Substitutions in an antibody Fv against CcmA

The starting design is an antibody Fv modelled against the cell shape determination protein CcmA from Gammaproteobacteria.

Target: MSIEHGKIEGDIEITSEFKMHGMFTGNVTVKQGGHLILHGMAAKSLTVEPGAVVEVPGMVTGNVVNNGGTLHIAGTVSGQVIENSGETNISENAALG

Starting design: VH: QVQLVQSGAEVKKPGASVKLSCKASGYTFTDYLMHWVRQAPGQSLEWLGWIYPDNGATQYSQKFQDRVTITRDTSARTSYMELSSLRSGDTAVYFCARVLTDAAHGAFGYWGKGTLVTVSS VL: DIQMTQSPDSLAVSLGERATINCKSSQSLYDPDLDESFLAWYQQKPGQPPKVLIYWGSNRASGVPDRFSASGSGTDFTLTISSLQAADVAVYYCHQYLSYPWTFGQGTKVEIK

The predicted pose of the binder on its target:
Amino acid sequence: MSIEHGKIEGDIEITSEFKMHGMFTGNVTVKQGGHLILHGMAAKSLTVEPGAVVEVPGMVTGNVVNNGGTLHIAGTVSGQVIENSGETNISENAALG
Amino acid sequence: QVQLVQSGAEVKKPGASVKLSCKASGYTFTDYLMHWVRQAPGQSLEWLGWIYPDNGATQYSQKFQDRVTITRDTSARTSYMELSSLRSGDTAVYFCARVLTDAAHGAFGYWGKGTLVTVSS
Amino acid sequence: DIQMTQSPDSLAVSLGERATINCKSSQSLYDPDLDESFLAWYQQKPGQPPKVLIYWGSNRASGVPDRFSASGSGTDFTLTISSLQAADVAVYYCHQYLSYPWTFGQGTKVEIK
Repeated sequence: MSIEHGKIEGDIEITSEFKMHGMFTGNVTVKQGGHLILHGMAAKSLTVEPGAVVEVPGMVTGNVVNNGGTLHIAGTVSGQVIENSGETNISENAALG
Repeated sequence: QVQLVQSGAEVKKPGASVKLSCKASGYTFTDYLMHWVRQAPGQSLEWLGWIYPDNGATQYSQKFQDRVTITRDTSARTSYMELSSLRSGDTAVYFCARVLTDAAHGAFGYWGKGTLVTVSS
Repeated sequence: DIQMTQSPDSLAVSLGERATINCKSSQSLYDPDLDESFLAWYQQKPGQPPKVLIYWGSNRASGVPDRFSASGSGTDFTLTISSLQAADVAVYYCHQYLSYPWTFGQGTKVEIK
């Protein structure tokens, strides 16, 4: 389990358990084996691949793209939520752009 | 050192609009959300929304989303909050605030001094 | 929306005595993986902006005296001033930052008895 309170610069791929309270400045891709809990922010886009699990109680300012994983959005997405495949759950209180 | 310098007090009539400013210094303006929070006299704090200055993305409290607009000028390192269709219940001190750490979620560690907006009928 | 309810609304405490302020959230603010709560406490004096005292449930902000401490159990949170000083006369607010809209308690005014 990785836990981050600060800023991570650049694009990143997540392949394990990761809890983010800070900010990703680049695009984030969560791959098979990845479990991202984003309390903080992704400043660009977030992509969910098959076998990934992603929870967004925080914020994504770009697009969120589900390509086959499990995605739960409880917070904010300023861009589009693109549901290509997989399971996407959007809470009633979520704010979508 | 982080500083948030807010514009001066405003007196408005019901139905008017007000646009407040918050100039930031002491940090990279585009890296952090700027939040706006208000406090009516003798009342608690009420979150209005945020802007991400890098790309201008915003989120507003659902209560205010029809009347609030938050903007920024990155070259001036300044955020603006405009509230329209003012009513007497909008009389409050309006604060800009930034979170304490590099996190996007967190407690507000840096606050402007606040701008009093008085809406008199 | 997560509702934050403080008690009492006001509190009079003798100098040097303990002040206890409670805050209750309508939903758990606790993250078991972090072992932290999405909760802050602020002090506000007349004519001033709020000042952060506690963040992540129990962490004292830089420059905040040891007499301030905080604890909580997911929905029930306590701010304690172990020995009240004159400088501690203020209104205190709890704040949740788990989900938008971020919300505050109604405030607790602390006065010298």

Binder residues are marked HC (heavy chain) or LC (light chain), and unmarked residues are the target's. Numbering is sequential along each chain. All structures and outcomes come from computational prediction, not measurement.

HC L33, HC W50 and HC Y52 cover a hydrophobic patch formed by target M23, M41, A43 and M59. HC D31 forms a salt bridge with K7, while LC D31 and LC D33 pair with K19. Nonpolar and aromatic LC side chains meet H5, H21 and H39.

Mutant 1. HC L33 rests on M41 and M59, and HC A103 grazes H5, H21 and G22. How do HC L33R and HC A103V change affinity?

Prediction: They probably lower it sharply. No reliable pose emerges. A charge among methionines may be costly, but neither substitution is tested alone.

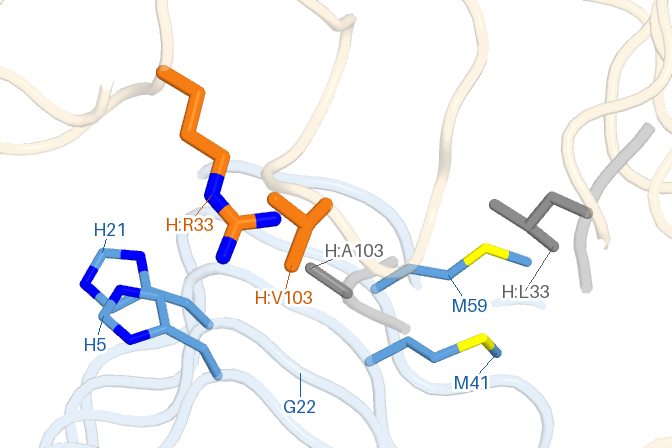
HC L33R and HC A103V near H5, H21, M41 and M59, with old side chains gray, new ones orange and target residues blue. In every panel, a dashed line is a polar contact in that particular model; only those that persist from model to model count as bonds in the text.

Mutant 2. HC Y52 lies against M23, M41 and A43, sharing the patch with HC L33. Is HC L33R with HC Y52F affinity-enhancing, affinity-reducing or affinity-neutral?

Prediction: Affinity-reducing. The binder's placement is again uncertain. Arginine is common to both losses, which casts suspicion on it without proving it responsible.

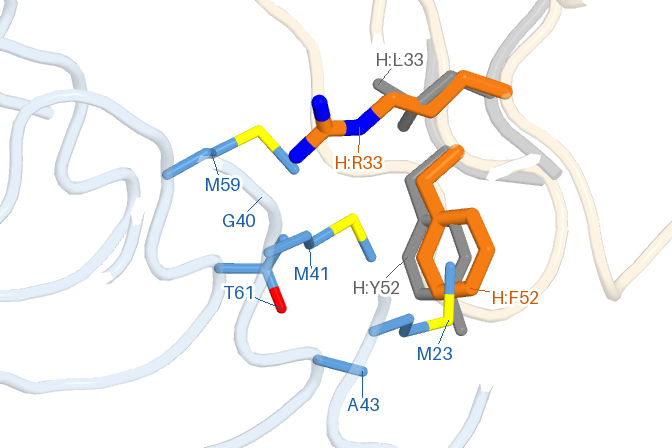
HC L33R and HC Y52F, laid onto the earlier pose, near M23, M41, A43 and M59.

Mutant 3. LC E36 just reaches H5, and LC W56 sits against H5 and H21. Do LC E36S and LC W56F weaken binding?

Prediction: Yes, they are expected to. A smaller ring might cover the histidines less well, though there is no dependable structure to check.

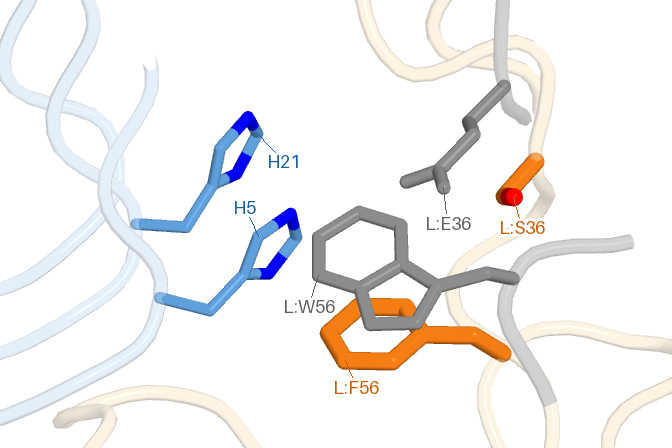
LC E36S and LC W56F beside H5 and H21.

Mutant 4. LC D31 pairs with K19, and LC L98 brushes H39 and P57. Is the mutant with LC D31N and LC L98H a stronger or weaker binder than the working design, the best so far?

Prediction: Weaker, with no settled pose. Asparagine cannot keep the salt bridge, but the new histidine may also contribute.

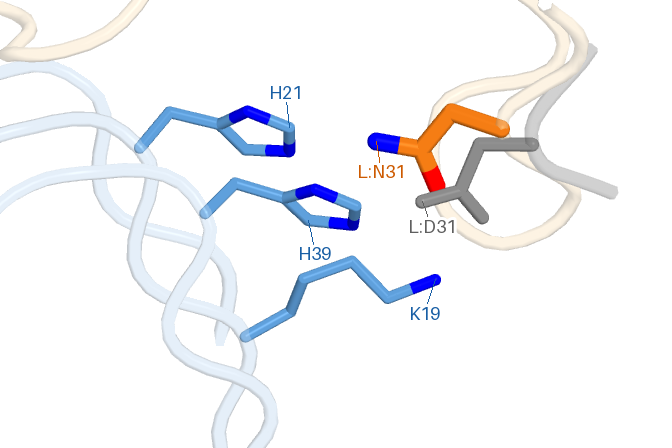
LC D31N, laid onto the earlier pose, near K19, H21 and H39.

Mutant 5. HC Q59 hydrogen-bonds to T76 and touches A95, while LC W56 covers H5 and H21. For binding, is HC Q59H with LC W56L an upgrade or a downgrade?

Prediction: A downgrade. The geometry is unresolved, so the cost could lie in replacing the glutamine, the large ring or both.

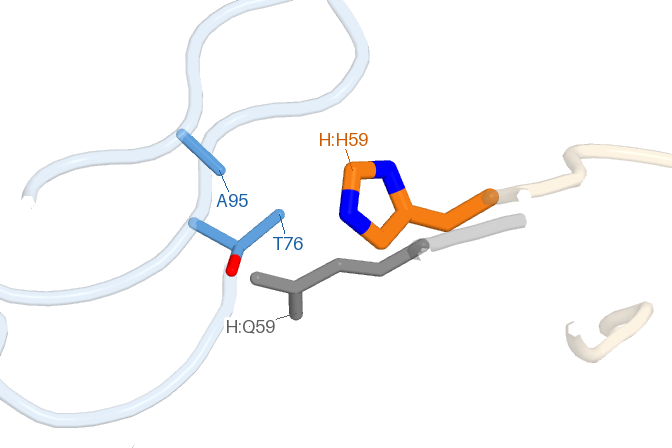
HC Q59H beside T76 and A95.

Mutant 6. HC D102, in CDR-H3, makes only glancing contact with H5 and K7. Would HC D102Y hurt binding?

Prediction: No, likely no real effect. The tyrosine meets G22 and M23 in a different pose, with no apparent net benefit. The starting design remains the working design.

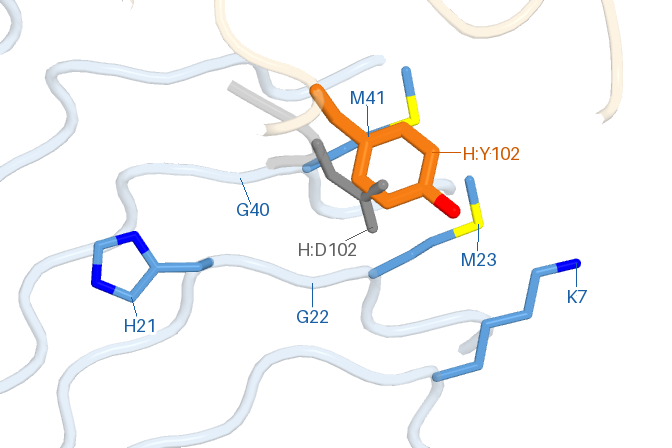
HC D102Y near K7, G22 and M23, with the old binder laid onto the new pose.

Mutant 7. HC Y52 covers M23, M41 and A43, while HC A103 skims H5, H21 and G22. How do HC Y52F and HC A103D change affinity?

Prediction: They probably raise it, and both enter the working design. Phenylalanine keeps the same partners, suggesting the hydroxyl is dispensable. HC D103 settles against H5 and hydrogen-bonds to it, including backbone to backbone. These bonds may explain the gain, although neither substitution is isolated.

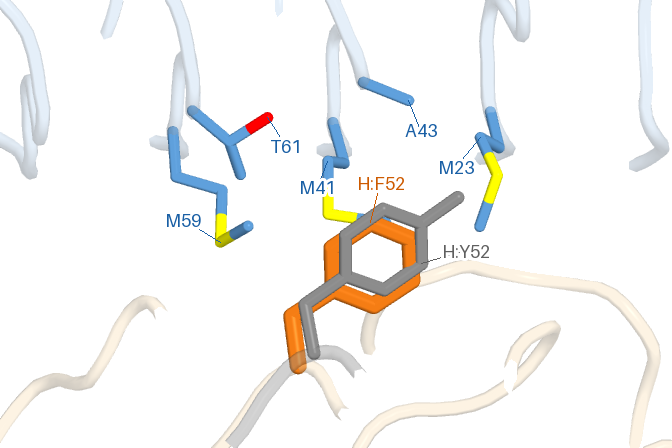
HC Y52F among M23, M41, A43 and M59.

Mutant 8. HC A104 touches G40 and M41 and shares a backbone hydrogen bond with H21. LC L34 contacts I3, H5 and H21. Is HC A104Q with LC L34H affinity-enhancing, affinity-reducing or affinity-neutral?

Prediction: Affinity-neutral, so neither is kept. Glutamine preserves the backbone bond and the M41 contact. Histidine stays on I3 and trades H5 and H21 for a hydrogen bond to K19, so gains and losses may cancel.

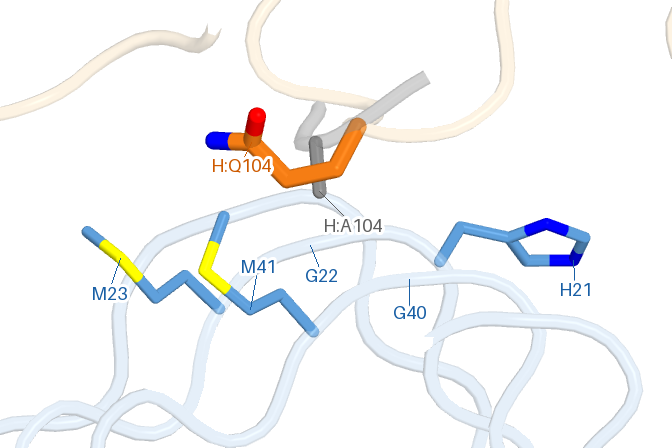
HC A104Q near H21, G40 and M41.

Mutant 9. HC F52, in CDR-H2, presses against M23, M41 and A43. Does HC F52Q weaken binding?

Prediction: Yes, and no trustworthy pose remains. Methionines pack well against aromatic rings, which a flexible, polar glutamine probably cannot replace.

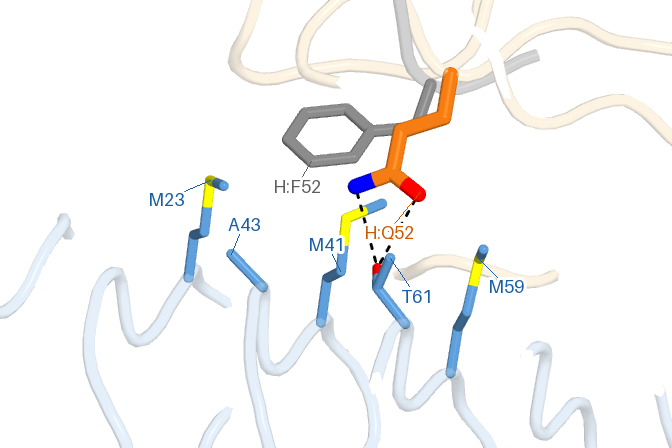
HC F52Q near M23, M41, A43 and M59.

Mutant 10. HC A57 touches T61, and LC F38 lies against H21 and H39. Is the mutant with HC A57V and LC F38Y a stronger or weaker binder than the working design?

Prediction: Stronger, and both are carried forward. The pose shifts, with valine meeting S78 and tyrosine only grazing P57. HC D31 gains M23, HC F52 gains M59, and HC D103 moves its backbone bond from H5 to H21, while HC N55 loses its bond to T61. The benefit may come from this overall reseating.

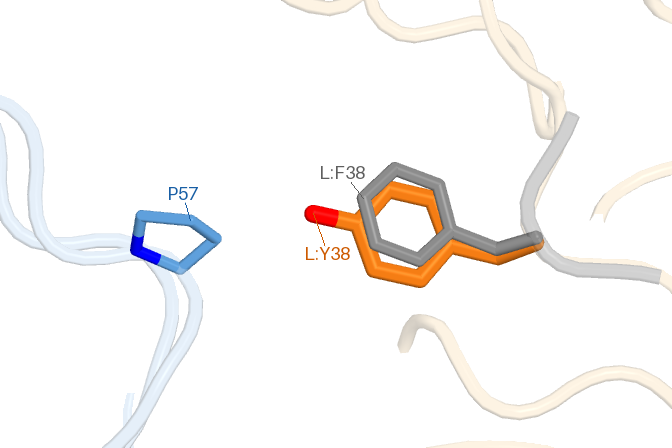
LC F38Y near P57, with the old binder laid onto the new pose.

Mutant 11. HC D102 now sits at the fringe of H5, H21, G22 and G40. In this setting, is HC D102Y an upgrade or a downgrade for binding?

Prediction: A downgrade. Tyrosine contacts G6, K7, G22 and M23, and the HC N55 bond returns. However, HC W50 and HC H105 lose interactions with T76, and HC D103 leaves H39. A ring tolerated earlier seems to disturb this arrangement.

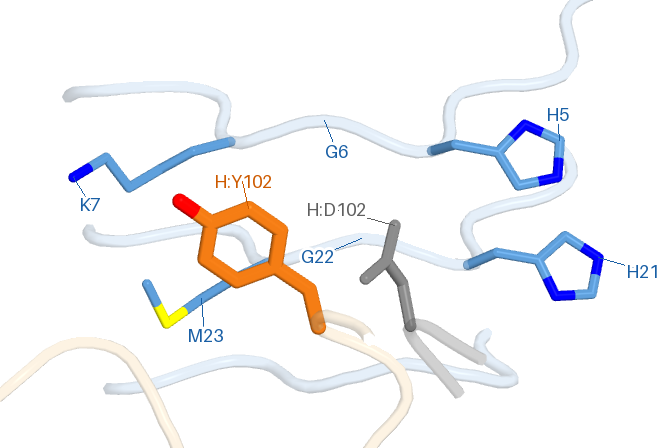
HC D102Y near G6, K7, G22 and M23.

Mutant 12. HC L33 rests on M59, while HC D103 hydrogen-bonds to H21 and touches H39. Would HC L33G with HC D103Q hurt binding?

Prediction: Yes, it is expected to hurt badly. The binder adopts another pose, where glycine has no lasting contact and glutamine meets G6 and bonds to the backbone of K7. Losing both a hydrophobic contact and the H21 bonds is a plausible cause.

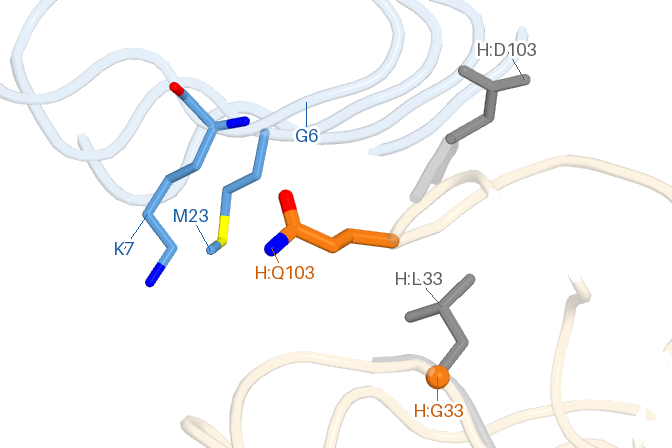
HC L33G and HC D103Q with G6, K7 and M23, the old binder laid onto the new pose.

Mutant 13. HC D102 still only brushes H5, H21, G22 and G40. How does HC D102P change affinity?

Prediction: It probably lowers it greatly. Proline scarcely reaches G22 and M41, and neighbouring HC D103 loses its backbone bond to H21. Packing on T76 and G58 is lost elsewhere. Proline's rigid backbone may distort the loop.

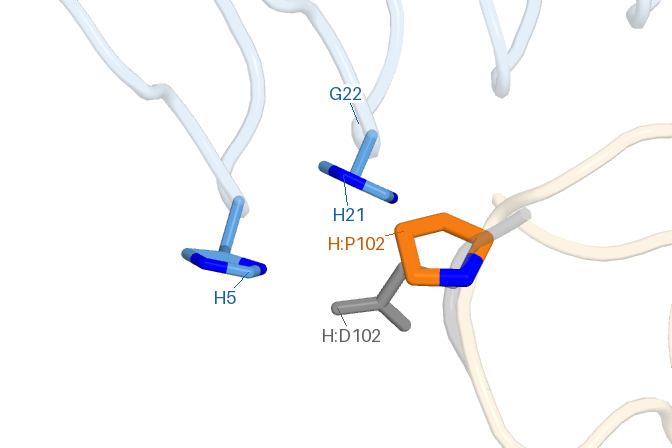
HC D102P near H5, H21 and G22.

Mutant 14. LC D31, in CDR-L1, once paired with K19 but has no stable partner in the working design. Is LC D31E affinity-enhancing, affinity-reducing or affinity-neutral?

Prediction: Strongly affinity-enhancing, and it joins the working design. Glutamate lies against H39, probably because its extra methylene gives it the reach. HC D31 gains packing on K7, HC F52 exchanges M59 for A43, and HC N55 bonds to T61 again, although some packing on T76 and G58 is lost.

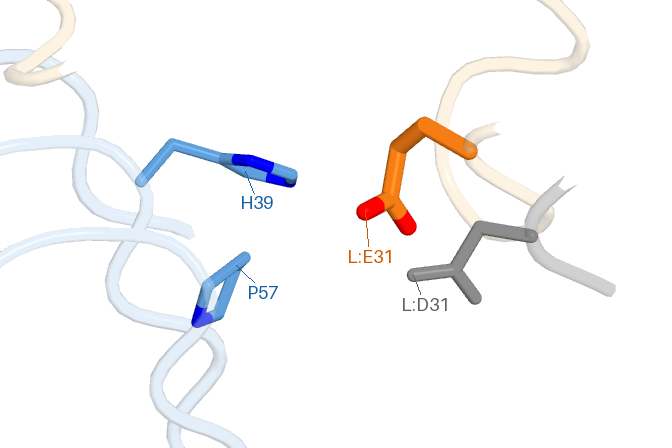
LC D31E beside H39 and P57.

Mutant 15. HC V99 has no consistent target contact, and HC D102 skims H5, H21, G22 and G40. Do HC V99E and HC D102Y weaken binding?

Prediction: Yes, so neither is kept. Glutamate just reaches M41 and tyrosine meets G22 and M23. LC Y100 gains a bond to T76, but HC A104 loses its backbone bond to H39 and its G58 contact, suggesting that CDR-H3 is displaced.

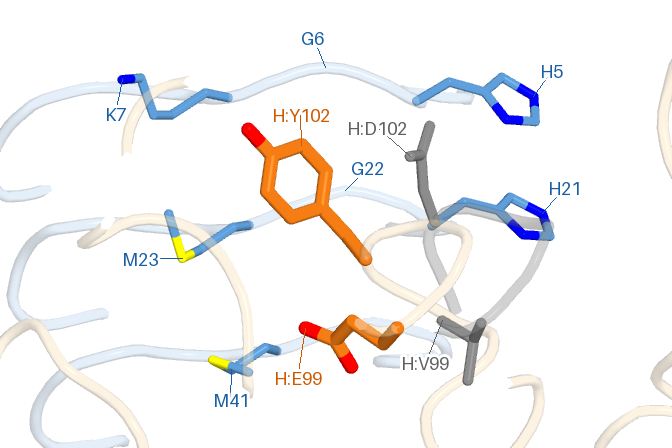
HC V99E and HC D102Y near G22, M23 and M41.

The best design overall is mutant 14, carrying HC Y52F, HC A57V, HC A103D, LC D31E and LC F38Y. It has a confidently modelled interface and is predicted to bind far better than the start.

Final design: VH: QVQLVQSGAEVKKPGASVKLSCKASGYTFTDYLMHWVRQAPGQSLEWLGWIFPDNGVTQYSQKFQDRVTITRDTSARTSYMELSSLRSGDTAVYFCARVLTDDAHGAFGYWGKGTLVTVSS VL: DIQMTQSPDSLAVSLGERATINCKSSQSLYEPDLDESYLAWYQQKPGQPPKVLIYWGSNRASGVPDRFSASGSGTDFTLTISSLQAADVAVYYCHQYLSYPWTFGQGTKVEIK

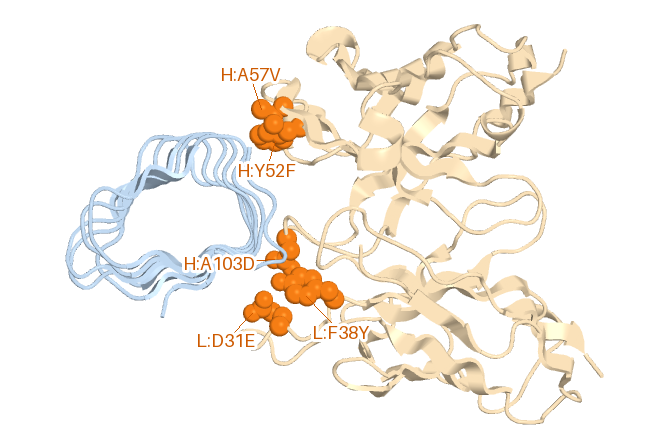
The final complex, with the target pale blue, the binder pale orange and side chains that differ from the start as orange spheres.

Against this target, the predictions favor hydrophobic cover for M23, M41 and M59, supplied by HC L33, HC W50 and an aromatic ring at HC 52. They favor a CDR-H3 shape that lets HC D103 and HC A104 form backbone bonds with H21 and H39. Acidic side chains flank this core: HC D31 at K7, LC D33 at K19 and the longer LC E31 at H39. HC N55 adds a hydrogen bond to T61, as do LC Q27 and LC S99 to N93. HC V57 and LC Y38 are supported only as a pair.

The predictions disfavor glutamine at HC 52, proline at HC 102, and tyrosine there once the pose has shifted. Paired substitutions also argue, less directly, against arginine or glycine at HC 33 and against shrinking LC W56 in the starting pose. Added side-chain contact appears to be a poor trade when it costs CDR-H3 its backbone bonds.